# An antibody Fv against a Cupriavidus ABM domain protein

The binder covers a largely helical surface of an ABM domain-containing protein from Cupriavidus, along with a neighbouring loop and the start of a strand. The helices mix charged and nonpolar side chains, while the loop is rich in alanine and proline.

Target sequence: MIKEIAQITIKPGMDKQFEHGVSQATPLFLRSHGCHGVQLFRSIEQPDQYTLVVDWETVDDHMVLFRESPEFQQWRGLVAETFAAPPHVHHESKVL

Starting heavy and light variable domains: VH: EVTLKESGPALVKPTQTLTLTCTFSGFSRSYILRSVGWIRQPPGKALEWLANINYRDRKRYNPSLKNRLTISKDTSKNQVVLTMTNMDPVDTATYYCARVIYYGFDVWGQGTMVTVSS VL: DIQMTQSPSSLSASVGDRVTITCLASEDIAFELAWYQQKPGKAPKLLIYASEFLGSGVPSRFSGSGSGTDYTLTISSLQPEDFATYYCQQYFRYSATFGGGTKVEIK

Co-folded model of the target and the binder:
Amino acid sequence: MIKEIAQITIKPGMDKQFEHGVSQATPLFLRSHGCHGVQLFRSIEQPDQYTLVVDWETVDDHMVLFRESPEFQQWRGLVAETFAAPPHVHHESKVL
Amino acid sequence: EVTLKESGPALVKPTQTLTLTCTFSGFSRSYILRSVGWIRQPPGKALEWLANINYRDRKRYNPSLKNRLTISKDTSKNQVVLTMTNMDPVDTATYYCARVIYYGFDVWGQGTMVTVSS
Amino acid sequence: DIQMTQSPSSLSASVGDRVTITCLASEDIAFELAWYQQKPGKAPKLLIYASEFLGSGVPSRFSGSGSGTDYTLTISSLQPEDFATYYCQQYFRYSATFGGGTKVEIK
């Protein structure tokens, strides 16, 4: 089990649209092969910045299967308009 | 440290089928059979994507060439094979295989020149 | 079918010059754009992915920017080893389309 960490910066005034889009996209993630959870965090210090955390069985379930799926296209349709810059994406494993 | 190498005929006659093989080698195998694509480049012209295959055997083809292309893999030989039917002189190009990551092609073979002529 | 229009098709510049190359997509590609460098007789090398992130081992004089349909590759101080043809490539949706290329020559 690994975590996708997506750091996302949102255009001014689009925070509610983005948050709603992520809420609508949660079922798209959860029905994707290898996905076990989705969480969204908003930075307190920089409120235009969010962290999306997605639990995947493997990195390839995210970076290959999900990215090539119809679910990914739907996710992008819900949120990409709100992005001020390309998301910074990396993967982590839990150690404690 | 993954390397890719293209192999196949240097000369093909019009109407024949071209078969190209991409062979993987290297010290790390983490990405060897993950995802591979084929790209061609006619002399002096731009790059043109042909096909991709991923580690779950999902295949994607350039729509303008889809009816002529077949991509497959042989995991026992660390190989990906591209076939292209009904070759024509306009298909003369250098053919590359490359490792596909989500955001592009990060490791390329050296390329193989294929000339299509009578 | 997403078309990529790259400009200029060629340019001449001196060592130390700032060079910019533009790529225009026929539709919004949402930052899903890569840049490649190709030297004569060699395979392309990945420079930039996701419009602005440097590929492995790429010098910091290379940078990418843009959004929507308009994207730019910048070389802040051209070096002798930067003589090459540069290509943009979209990877939006399920296809890949390359631009026509920009040949960079030294004066």

Residues are numbered sequentially along each chain, not by an antibody scheme. At the start, the heavy chain meets the target between Asp60 and Glu68, and the light chain reaches target Arg67, Arg76 and the stretch around Pro86. All structures and binding effects here, however plausible, are computed and not measured.

## CDR-H2 and CDR-L1 along the helices

Heavy Arg56 rests against target Leu65. What does R56K do to the binder's affinity? Nothing meaningful: predicted affinity holds steady, and the starting design stays. Lysine also lies against Leu65, although heavy Arg60 loses its contacts with target Glu68. Both side chains have a long carbon stem, which may be all that the leucine needs.

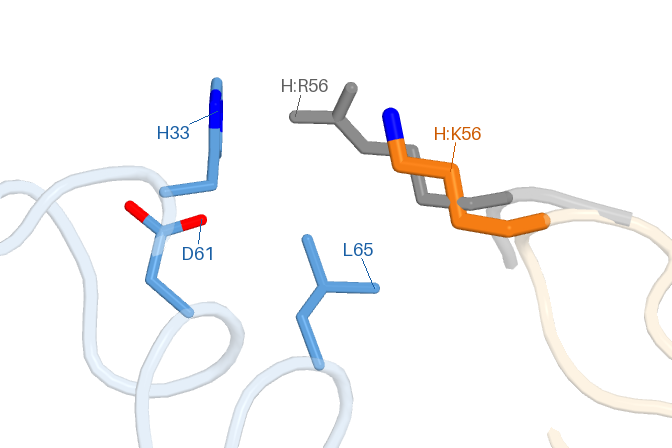
Heavy R56K near target His33, Asp61 and Leu65, with the old side chain gray, the new one orange and target residues blue. The close-ups each come from a single predicted structure, whose polar contacts are dashed; a bond that most other predictions lack is treated as absent in the text.

Light Ala30 only grazes target Arg76. Does the A30D variant outperform the starting design? No, it is predicted to underperform, so alanine stays. Aspartate forms a salt bridge with Arg76, and light Tyr94 gains a hydrogen bond to the backbone of target Glu68, while heavy Arg60 stops packing there. Light Glu32 already pairs with Arg76, so another acid may not repay the cost of shedding its water.

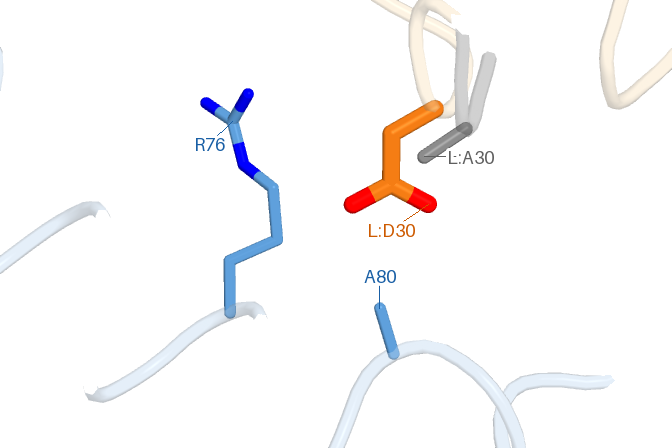
Light A30D beside target Arg76 and Ala80.

## CDR-L3 along the helices

Light Tyr94 brushes target Glu68, Ser69, Pro70 and Gln73. Is binding lost with Y94H? Yes, predicted binding declines, and the swap is dropped. Histidine sits more closely against Glu68 and Gln73, but it may be partly burying a polar ring without a hydrogen bond in return.

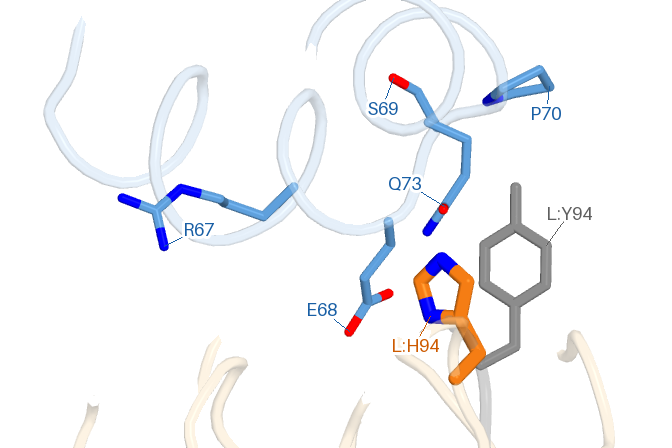
Light Y94H with target Arg67, Glu68, Ser69, Pro70 and Gln73.

The next trial replaces the same loosely touching light Tyr94 with leucine. Is Y94L a gain, a loss or neutral for binding? It is a predicted gain, and this variant becomes the best design so far. Leucine settles against target Glu68. Glutamate has nonpolar carbons behind its charged tip, and a compact hydrophobic side chain plausibly fits them better than either ring does.

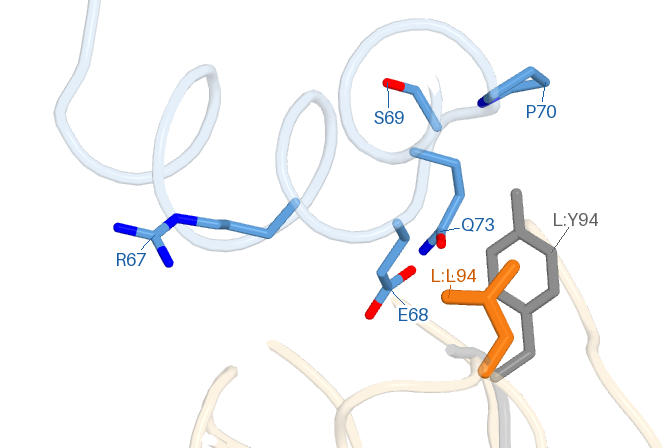
Light Y94L with target Arg67, Glu68, Ser69, Pro70 and Gln73.

Light Phe92 lies against target Arg76 and hydrogen-bonds to it through its own backbone. Does F92L make this a better binder? No, it is predicted to be about the same, and phenylalanine stays. Leucine gives up the Arg76 contacts, and its backbone bonds to target Gln73 instead, which may roughly compensate in this design.

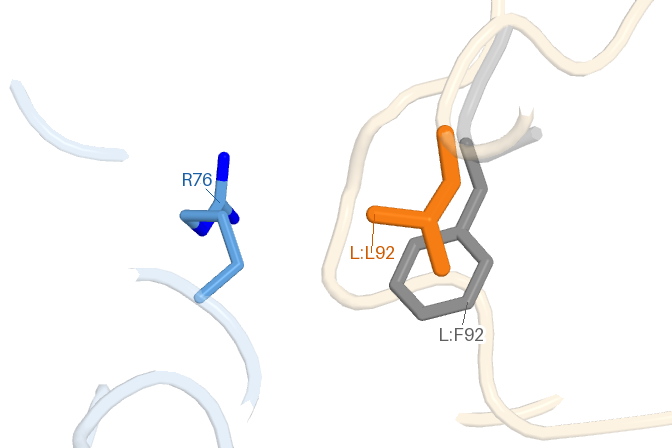
Light F92L beside target Arg76.

Suppose light Phe92, still lying against target Arg76, undergoes F92E. Is binding predicted to drop? Yes, it is, and the swap is set aside. Glutamate forms a salt bridge with Arg76, and the backbone of light Ala30 gains a hydrogen bond to that arginine, but position 92 loses its packing and backbone bond. The charge pair seems a poor substitute, perhaps because light Glu32 already supplies one.

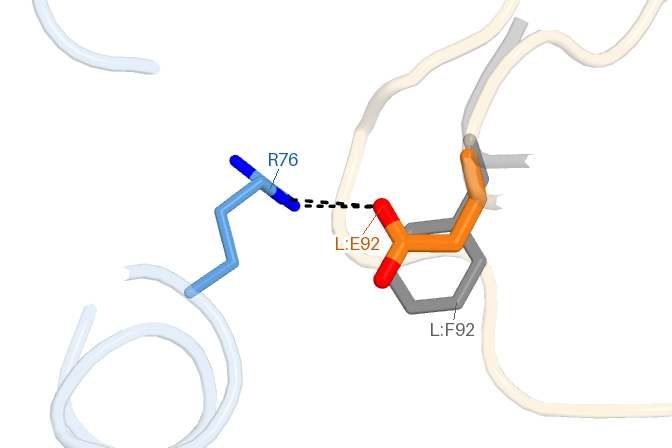
Light F92E beside target Arg76.

## CDR-H1 and CDR-L1

Heavy Ile32 makes no lasting contact with the target. What does I32V do to affinity? Predicted affinity hardly moves, and isoleucine is retained. Valine does not engage the target either, so trimming a carbon here probably leaves the interface undisturbed.

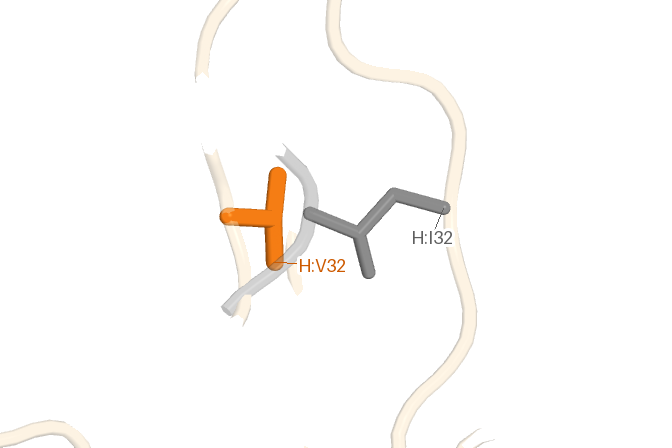
Heavy I32V, with no target residue near enough to draw.

Light Phe31 spreads across target Phe83, Ala84, Ala85 and Pro86. Does the F31L variant outperform the best design so far? No, its predicted binding is far worse, and it is discarded. The variant cannot be placed reliably on the target, so its contacts are unknown. A broad, flat ring probably covers this nonpolar loop in a way that branched leucine cannot.

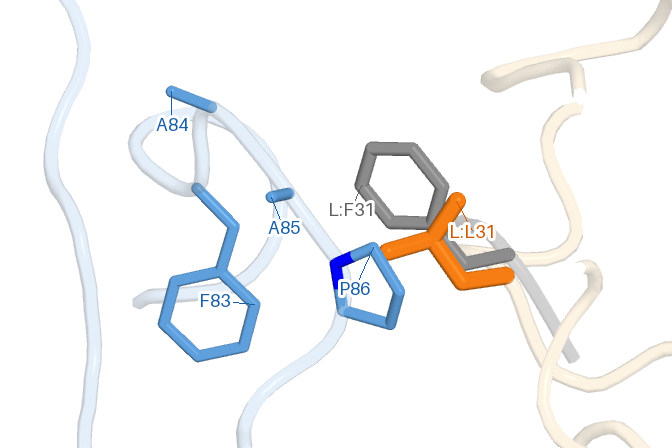
Light F31L laid onto the earlier design's pose, with target Phe83, Ala84, Ala85 and Pro86.

## Back to CDR-L3

Light Leu94 leans on target Glu68. Is binding lost with L94T? Yes, predicted binding falls sharply, so leucine stays. Threonine keeps no steady hold on the target, although heavy Asn54 now packs against Glu68. Being shorter and more polar, threonine probably lacks the reach and the nonpolar surface that leucine offers.

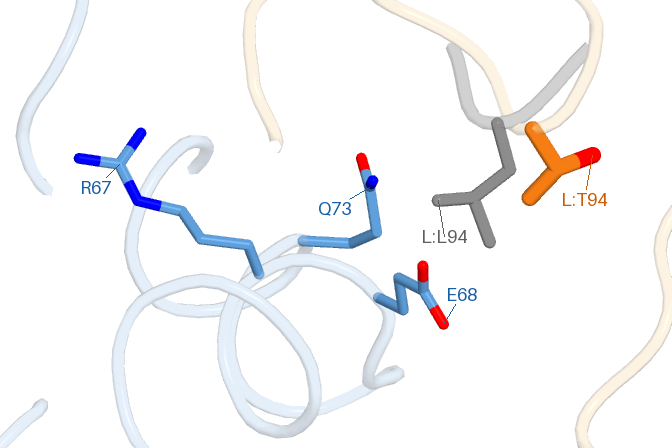
Light L94T with target Arg67, Glu68 and Gln73.

Light Arg93 has no persistent partner on the target. Does R93K count as a gain, a loss or neutral? It is a computed gain in binding, and it joins light Y94L in the best design so far. Lysine has no steady target contact either, and the only new packing is between heavy Asn54 and target Glu68. That also appears with light L94T, so the contacts do not explain the result.

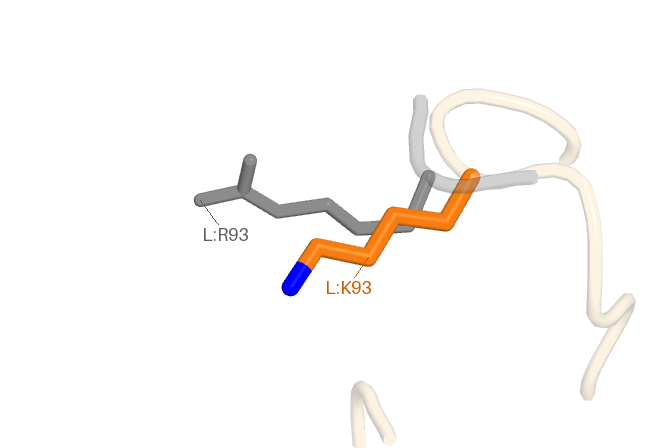
Light R93K, with no target residue near enough to draw.

With light Lys93 now beside it, light Phe92 keeps its packing and backbone bond to target Arg76. Does F92L make a better binder in this setting? No, it is predicted to make a worse one, and phenylalanine stays. Leucine again trades Arg76 for a backbone bond to target Gln73. Light Ala30 and Glu32 gain contacts with Arg76, and heavy Tyr55 hydrogen-bonds to target Asp61, apparently without making up the difference. The same swap is neutral beside Arg93, so its cost may depend on its neighbour.

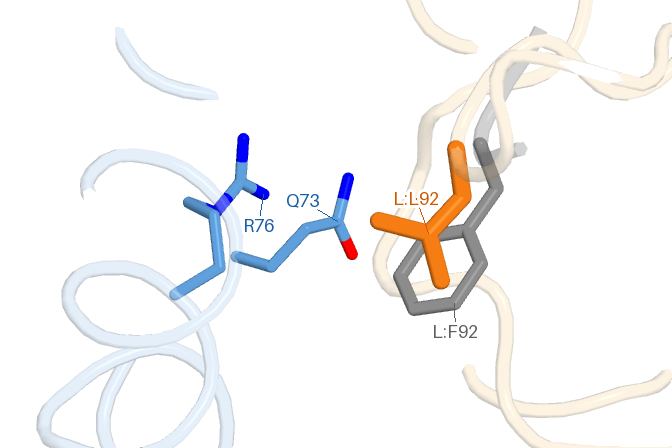
Light F92L with target Gln73 and Arg76.

## Back to CDR-H2

Heavy Asn54 sits against target Val64 and Glu68 and hydrogen-bonds to the latter. If N54H is introduced, is binding predicted to drop? Yes, it is, so asparagine remains. Histidine keeps the bond and packing with Glu68 but loses Val64. The bulkier ring may be unable to meet both residues at once.

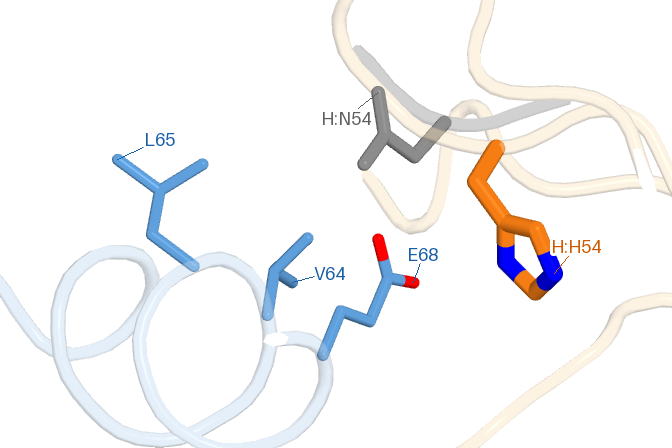
Heavy N54H with target Val64, Leu65 and Glu68.

Heavy Tyr55 covers target Asp60, Val64 and Leu65. What does Y55R do to affinity? It lowers predicted affinity and is not kept. Arginine still touches Asp60 and Leu65 and adds a salt bridge with target Asp61, but it leaves Val64. As in the previous trial, covering that nonpolar valine seems to matter, here more than a new charge pair does.

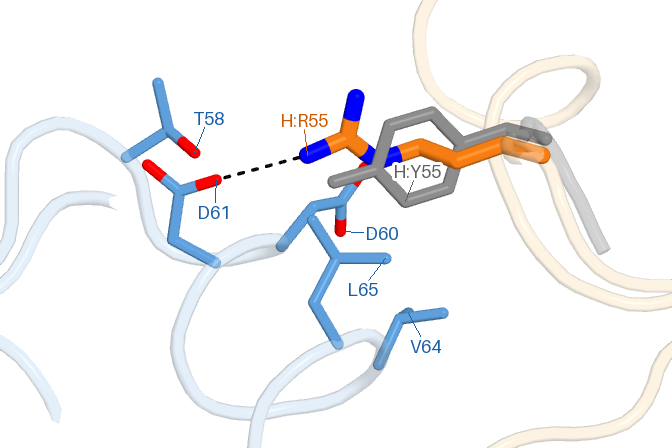
Heavy Y55R with target Thr58, Asp60, Asp61, Val64 and Leu65.

## CDR-L2 at the proline loop

Light Phe53 lies along target Pro86, Pro87 and His88. Does the F53K variant outperform the best design so far? No, it is predicted to bind far worse, and phenylalanine stays. Lysine packs against His88 and hydrogen-bonds to it and to the Pro87 backbone, while heavy Arg60 gains a bond to the backbone of target Glu68. The packing against the prolines is gone, however. Aromatic faces pair well with proline rings, and polar bonds apparently cannot replace that fit.

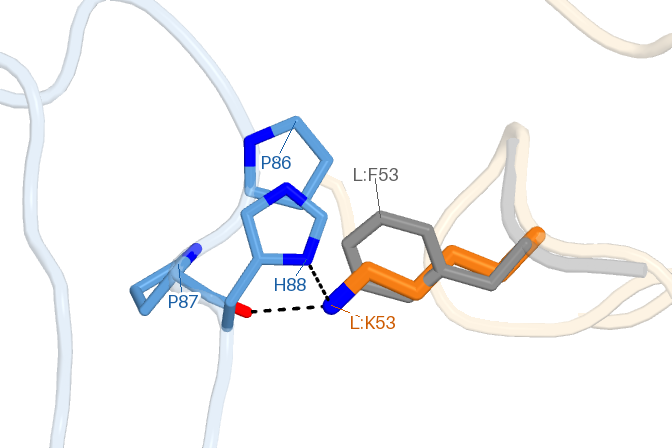
Light F53K with target Pro86, Pro87 and His88.

Light Ala50 just reaches target Pro86. Is binding lost with A50I? Yes, predicted binding declines steeply, and alanine is kept. No dependable bound arrangement emerges, so there are no new contacts to read. One possibility is that bulky, branched isoleucine crowds the space where the light chain meets Pro86.

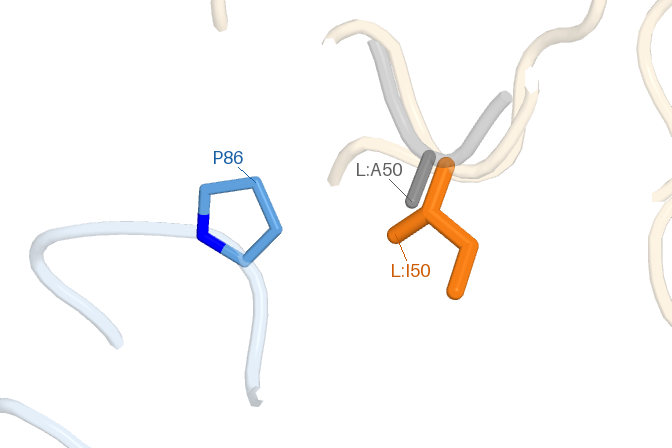
Light A50I beside target Pro86.

## The whole interface

The best design overall carries light R93K+Y94L, with the heavy chain unchanged. It is predicted to bind far better than the starting design, though confidence in its modelled interface is only moderate.

Final sequences: VH: EVTLKESGPALVKPTQTLTLTCTFSGFSRSYILRSVGWIRQPPGKALEWLANINYRDRKRYNPSLKNRLTISKDTSKNQVVLTMTNMDPVDTATYYCARVIYYGFDVWGQGTMVTVSS VL: DIQMTQSPSSLSASVGDRVTITCLASEDIAFELAWYQQKPGKAPKLLIYASEFLGSGVPSRFSGSGSGTDYTLTISSLQPEDFATYYCQQYFKLSATFGGGTKVEIK

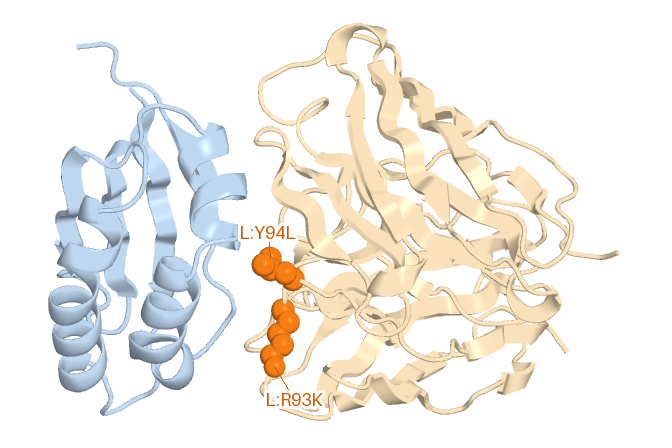
The final complex, with the target pale blue, the binder pale orange and the side chains of light R93K+Y94L as orange spheres.

## What this target wants

Over the target's stretch from Phe83 to His88, the predictions favor aromatic rings at light 31 and 53 and a small side chain at light 50. Along the helices, they favor compact, polar heavy Asn54 and aromatic heavy Tyr55 over target Val64, and hydrophobic light Leu94 against target Glu68. Phenylalanine is the safest choice tried at light 92, against target Arg76. Lysine is preferred to arginine at light 93, for reasons that remain unclear.

The modelled interface also includes salt bridges from heavy Arg34 to target Asp60 and from light Glu32 to target Arg67 and Arg76. Heavy Tyr102 rests on target Met63 and Arg67, and light Glu52 on target Pro86. No trial tests these binder positions, while conservative swaps at heavy 32 and 56 make little difference.

The predictions argue against trading ring packing for salt bridges or hydrogen bonds, adding acids near target Arg76, placing histidine or threonine at light 94, and adding bulk at light 50. Although this surface carries many charges, they mostly favor side chains that fit its shape and cover its nonpolar patches.